Substitutions in a minibinder designed against TsaE

The target is the tRNA threonylcarbamoyladenosine biosynthesis protein TsaE from a candidate division Zixibacteria bacterium.

Target sequence: MEPISFLSDSEQKTQELAEDFARELQKGSLVALTGQLGAGKTVFARGLCRGLGFEGIVSSPSYTLVNIYKGRFRINHVDLYRIENTDEIADLDPDELFYPEGVTIIEWAEKIKQMLPARKWIIYLELAGKNKRRIEIFDSVWPDKIG

Starting binder sequence: MSEEEKDVKDFTDLAKELGIEVTQKGDKLSVKPIKDDKEEPLKIIDSQIENAKQMNNKRAKKALKMLKLMKKALKDGSEVDIKEVLKNQ

Predicted structure:
């Protein structure tokens, strides 16, 4: 299946795209957010959470690694920016993170590609010019450009 | 980096994620909202305190202590004694 590609010219648009995409998510879904620092991963995560019915504050849990929200389902929001060693994942209940009752959203997911389940959404965000971001959505298979 | 420097860095990094600037002067840490509005950071701090309470791991326990120190300082305008950041870490 070919990836879906969008251009976004604002944080608001990025959030709206993510909110719309959240309709594809169901219990057990895992979303791997990838891309460089500042490409909009947390903005996209906010949109996903909003689309899943969470109305509270979404902030990146880069220090604690995991935030838990309650939307239509439990939402595990993971940020692996600061992980130094994959052994740290063991302390975070990896069974629930990788096979969630609800939905798991992982920022910097490429750091643990081999640990992720076979079925997942992969979202790649990148700069595409001034104030523009390209957002690509892949089903289960890592594109070569992410490594 | 010494353990003390790492603990202060952890505090500063967590604060920055929350929209809070930390300035060290001697043994004291001053916290101020980056956008000159403490309302939003306080809401985020409360949300993260509730999240940290639900977790049973070392990062969450450390974060909970740091978040409580930040909340008090931000609300009171008081400074955080560095000893409090180093204690129980």
């Amino acid at each position: 299946m070919e990836p879906i590609s969008f251009l976004s010219d604002s944080e608001q648009k990025t959030q709206e795209l993510a909110e719309d995409f959240a309709r594809e998510l169901q219990k057990g879904s895992l979303v791997a957010l990838t891309g460089q620092l500042g490409a909009g991963k947390t903005v996209f995560a906010r949109g996903l959470c909003r689309g899943l019915g969470f109305e509270g504050i979404v902030s990146s849990p880069s220090y604690t690694l995991v935030n838990i929200y309650k939307g239509r389902f439990r939402i595990n929001h993971v940020d692996l920016y600061r992980i130094e060693n994959t052994d740290e994942i063991a302390d975070l209940d990896p069974d629930e993170l990788f096979y969630p009752e609800g939905v798991t959203i992982i920022e910097w997911a490429e750091k643990i590609k081999q640990m992720l389940p076979a079925r997942k959404w992969i979202i790649y965000l990148e700069l595409a010019g001034k104030n523009k971001r390209r957002i690509e959505i892949f089903d289960s298979v890592w594109p070569d450009k992410i490594g | 980096m010494s353990e003390e420097e790492k603990d202060v860095k952890d505090f500063t990094d967590l604060a920055k994620e929350l929209g809070i600037e930390v300035t060290q002067k001697g043994d004291k840490l001053s916290v101020k909202p980056i956008k000159d509005d403490k309302e939003e950071p306080l809401k985020i701090i409360d949300s993260q305190i509730e999240n940290a309470k639900q977790m049973n791991n070392k990062r969450a326990k450390k974060a909970l202590k740091m978040l409580k120190l930040m909340k008090k300082a931000l609300k009171d305008g008081s400074e955080v004694d560095i000893k409090e950041v180093l204690k129980n870490q």

All structures and outcomes are computed rather than measured, with each effect derived by comparing predicted interfaces.

(1) For R59T, the predicted binding verdict is unfavorable, and the starting design remains the parent sequence. In binder helix 3, Arg59 hydrogen-bonds to the backbone of target Tyr63, rests against Leu65 and forms a salt bridge with Glu88. Threonine probably lacks the reach and charge to replace it, although the mutant cannot be placed reliably on the target.

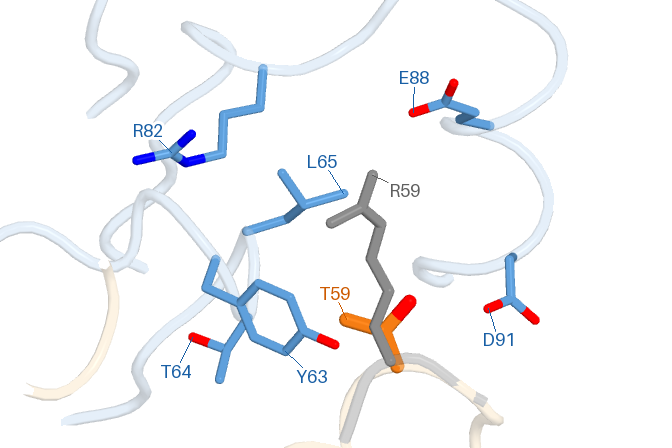
R59T near target Tyr63, Leu65 and Glu88, with the old side chain gray, the new one orange and target residues blue. Here and below, any dashes link polar atoms that lie close in one sampled model; a bond that most other predictions lack is treated as absent in the text.

(2) The D13Y+A63S mutant is predicted to bind less tightly than the parent sequence and is discarded. Binder Asp13, in helix 1, pairs with target Arg82, while binder Ala63, in helix 3, lies against target Tyr63. The mutant's binding mode is uncertain, and either the lost charge or the new hydroxyl beside an aromatic ring could be responsible.

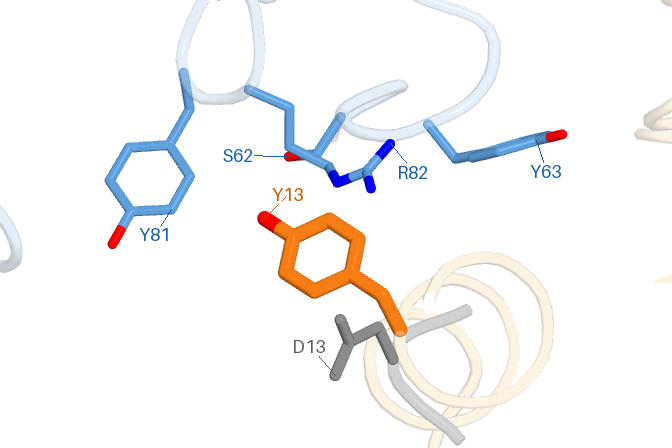
D13Y with target Ser62, Tyr63, Tyr81 and Arg82.

(3) Introducing E17D is expected to raise binding, and this mutant becomes the parent sequence. In binder helix 1, Glu17 hydrogen-bonds to target Ser62 and forms a salt bridge with Arg82. Aspartate gives up the bridge, keeps the Ser62 bond and adds one to the target's Tyr63 backbone. Being one methylene shorter apparently seats the carboxylate better against this loop.

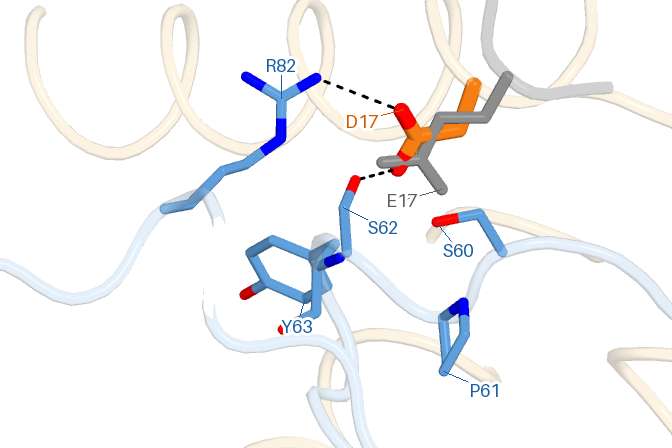
E17D with target Ser62, Tyr63 and Arg82.

(4) After I34A, the modelled binder holds the target about as tightly as the parent sequence does. Neither side chain makes a lasting target contact from this binder loop, which probably explains the indifference. Ile34 is retained.

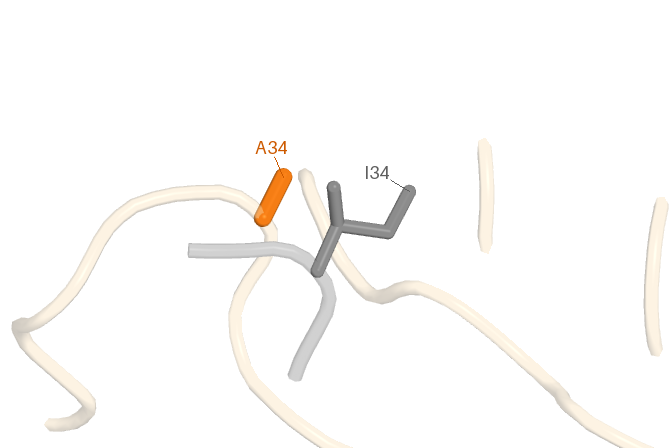
I34A, with no target residue close enough to draw.

(5) Predicted binding by the A52V mutant surpasses that of the parent sequence, and the substitution is carried forward. Ala52, in binder helix 2, has no persistent target contact, whereas valine grazes target Thr64. Elsewhere, binder Asn57 settles against target Asp91, and binder Lys16 approaches the similarly charged target Arg82. The added bulk may subtly adjust the fit, since its direct contact seems too light to explain the gain.

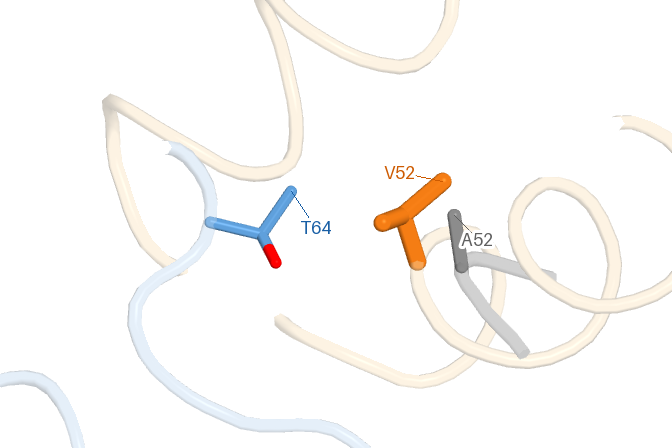
A52V beside target Thr64.

(6) The D17E+M66V mutant's computed grip is far looser than before, so neither substitution is kept. In the parent sequence, binder Asp17 hydrogen-bonds to target Ser62 and the Ser62 and Tyr63 backbone, and binder Met66, in helix 3, leans on that tyrosine. No dependable arrangement emerges for the mutant. Reversing E17D plausibly contributes, but the short, branched valine may also fail to reach the ring.

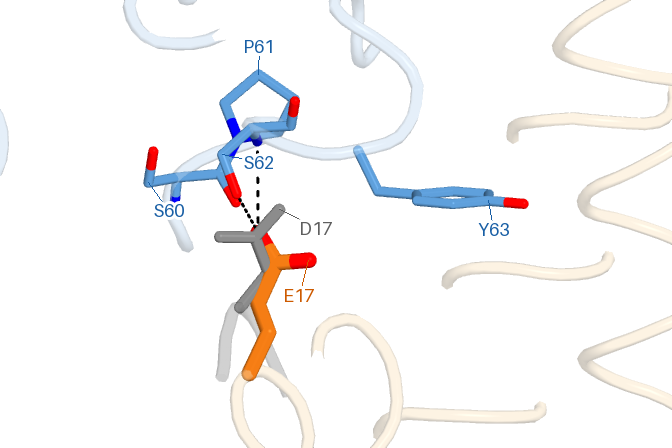
D17E with target Ser60, Pro61, Ser62 and Tyr63.

(7) For A60M, the computed binding verdict is unfavorable, and Ala60 stays. Methionine reaches from binder helix 3 to target Thr64, where alanine has no stable contact, and binder Lys16 no longer sits near target Arg82. Added packing and less charge repulsion would ordinarily help, so the contacts do not explain this result.

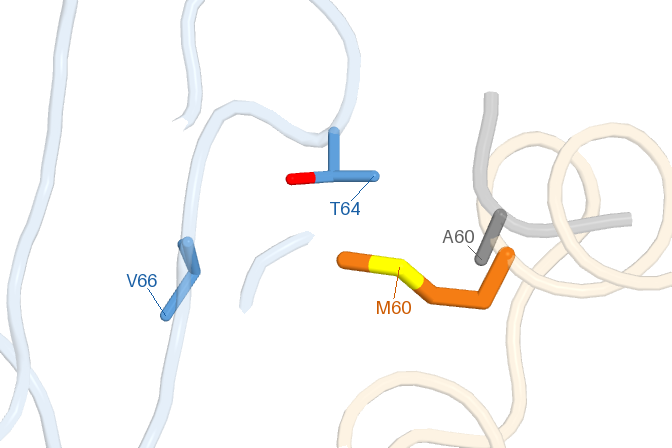
A60M with target Thr64 and Val66.

(8) The N57A mutant forms a complex predicted to be less tight than that of the parent sequence, and is dropped. Binder loop residue Asn57 lies against target Asp91, which alanine only brushes. Binder Asn51 also loses its bond to the target Ile68 backbone, binder Met55 leaves target Val66, and binder Lys16 parts from target Arg82. Asparagine may therefore help position the neighboring interface.

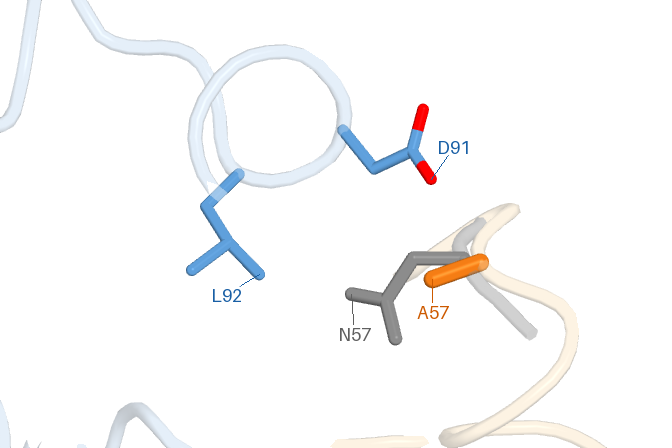
N57A with target Asp91 and Leu92.

(9) Introducing D10F is expected to lower binding sharply, and the parent sequence stands. Asp10, in binder helix 1, sits against target Tyr63. Although phenylalanine can pair well with tyrosine, there may be no room for a second ring here; the mutant's placement is too uncertain to confirm this.

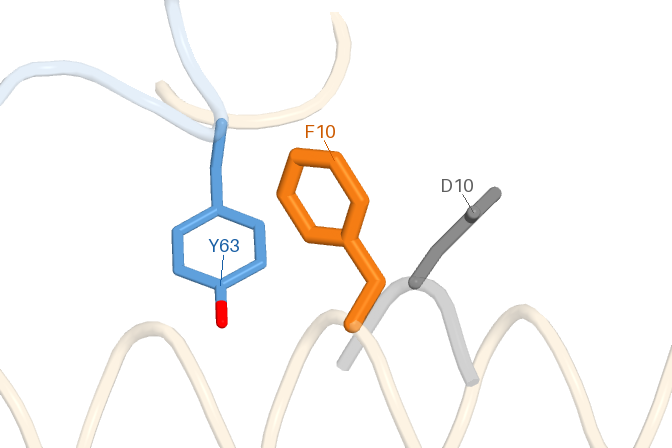
D10F beside target Tyr63.

(10) After D17Y, the binder is predicted to hold on far more loosely than the parent sequence does, so Asp17 stays. Tyrosine still touches target Ser62 but makes none of aspartate's hydrogen bonds. Binder Asp13 and Lys16 both separate from target Arg82, breaking the Asp13 salt bridge. New hydrogen bonds from binder Asn51 to target Asn67 and the Val66 backbone, and contact between binder Gln54 and target Ile68, do not compensate. The bulky ring seems to displace helix 1.

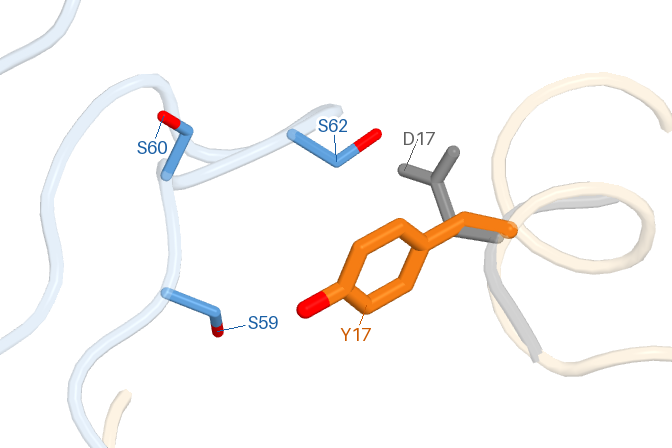
D17Y with target Ser59, Ser60 and Ser62, the old binder superimposed on the new pose.

(11) Modelled binding by the D7A+S47A mutant exceeds that of the parent sequence, and both substitutions are adopted. Position 7, in binder helix 1, has no sustained target contact before or after. In helix 2, Ala47 gains contact with target Ile57, a suitable nonpolar partner for a methyl group. This could explain the gain, but neither substitution is tested alone.

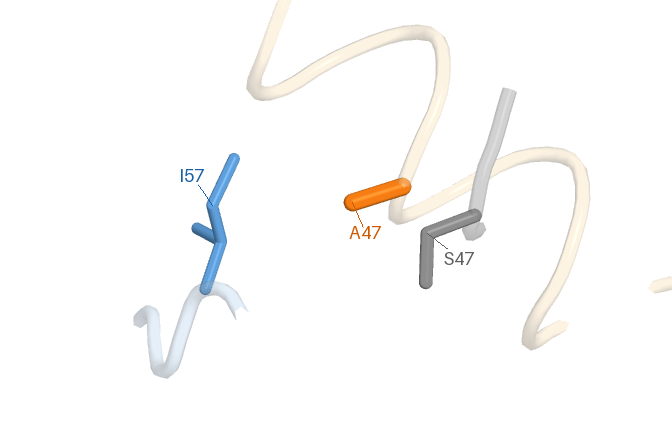
S47A beside target Ile57.

(12) The D13S mutant's predicted grip is much looser than before, and it is set aside. Binder Ser13 still touches target Arg82, but a hydrogen bond replaces the salt bridge. A neutral hydroxyl thus appears to be a poor substitute for a negative charge opposite this arginine.

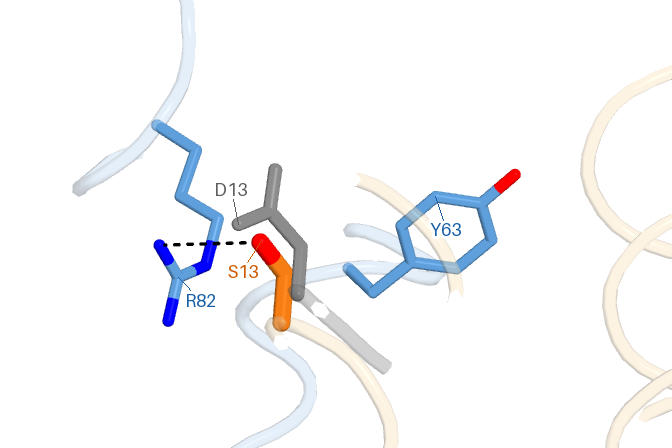
D13S with target Tyr63 and Arg82.

(13) For D17E+V52S, the predicted binding verdict is strongly unfavorable, and the parent sequence is unchanged. Binder Glu17 preserves the hydrogen bonds to target Ser62 and Tyr63 but loses the close packing against Ser62. Binder Ser52, like valine, only skims target Thr64. Target Asn67 loses both its hydrogen bond from binder Gln48 and its contact with binder Met55. The fit seems to suffer more widely, though the two substitutions' effects cannot be separated.

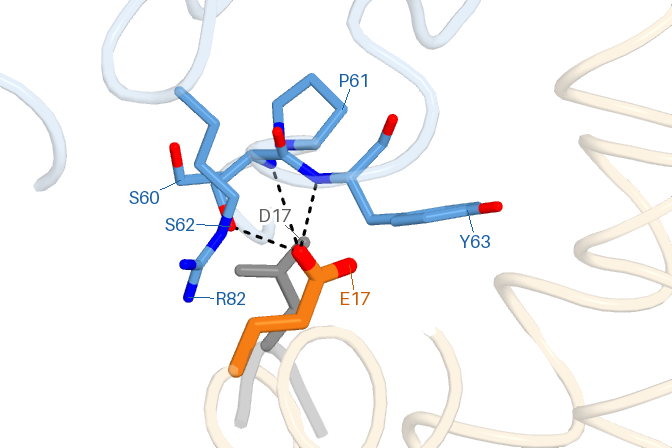
D17E with target Ser62, Tyr63 and Arg82.

(14) The A60M mutant, now made in the background containing D7A+S47A, is computed to bind about as tightly as the parent sequence and is not adopted. Binder Met60 again meets target Thr64, and binder Asp17 gains contact with target Ser60, while binder Met55 loses target Asn67. These changes may offset one another; in neither background does the extra packing bring a net benefit.

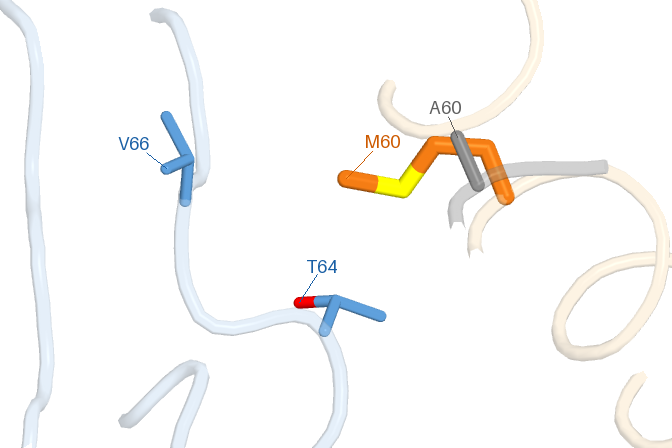
A60M with target Thr64 and Val66.

(15) Introducing N56S is expected to leave binding essentially intact. Neither asparagine nor serine engages the target consistently from this binder loop position, which probably explains the tolerance. The parent sequence keeps Asn56.

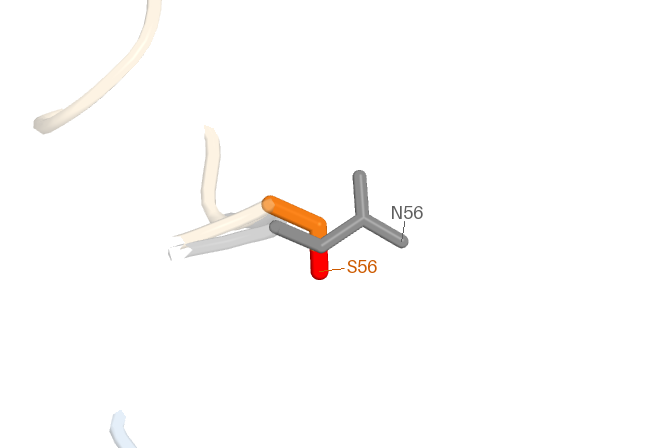
N56S, with no target residue near enough to show.

(16) After D17Y+R59E, the modelled binder holds on far more loosely than the parent sequence does, and the mutant is rejected. It lacks the Asp17 carboxylate that bonds to target Ser62 and Tyr63, and replaces binder Arg59 with an acid that could repel target Glu88. Both losses plausibly matter, given the earlier single substitutions, but the mutant has no trustworthy docked structure.

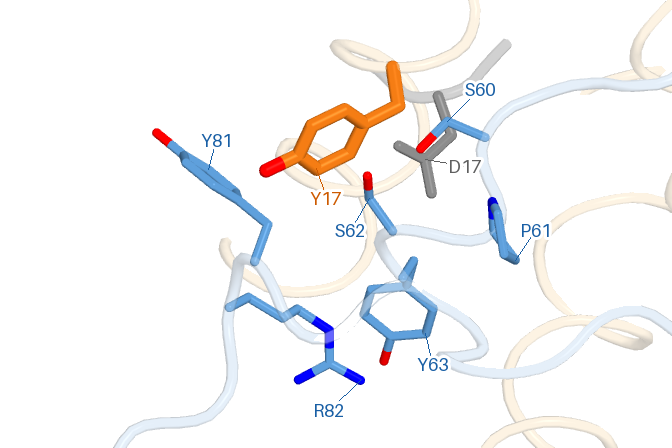
D17Y with target Ser62, Tyr63, Tyr81 and Arg82.

The best design overall is mutant 11, which carries D7A+E17D+S47A+A52V. It is predicted to bind far better than the starting design, and its interface is modelled with confidence.

Final binder sequence: MSEEEKAVKDFTDLAKDLGIEVTQKGDKLSVKPIKDDKEEPLKIIDAQIENVKQMNNKRAKKALKMLKLMKKALKDGSEVDIKEVLKNQ

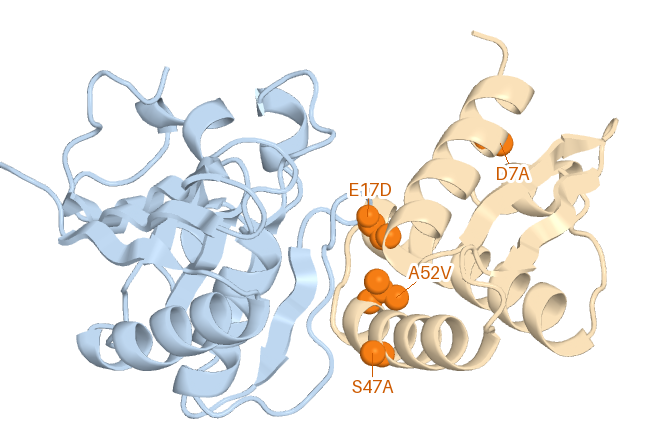
The final complex, with the target pale blue, the binder pale orange and side chains that differ from the start as orange spheres.

The predictions favor a binder that fits closely around the target's Ser62 and Tyr63 loop and complements the charges nearby. On the binder, this means a short carboxylate at position 17 for the loop's hydrogen bonds, an acid at 13 opposite target Arg82, and arginine at 59 to reach target Glu88 and the Tyr63 backbone. Binder Asp10, Leu14, Ala63 and Met66 surround that tyrosine.

Along the target strand from Val66 to Ile68, binder Gln48 and Asn51 supply hydrogen bonds and Met55 supplies packing, although none is varied directly. Nearby on the binder, the predictions prefer valine at 52, asparagine at 57 and, as a pair, alanines at 7 and 47, the latter facing target Ile57. They disfavor aromatic replacements at binder positions 10 and 17, a longer acid at 17, and loss of charge at 13 or 59, and they give no reward for methionine at 60 despite its added contact.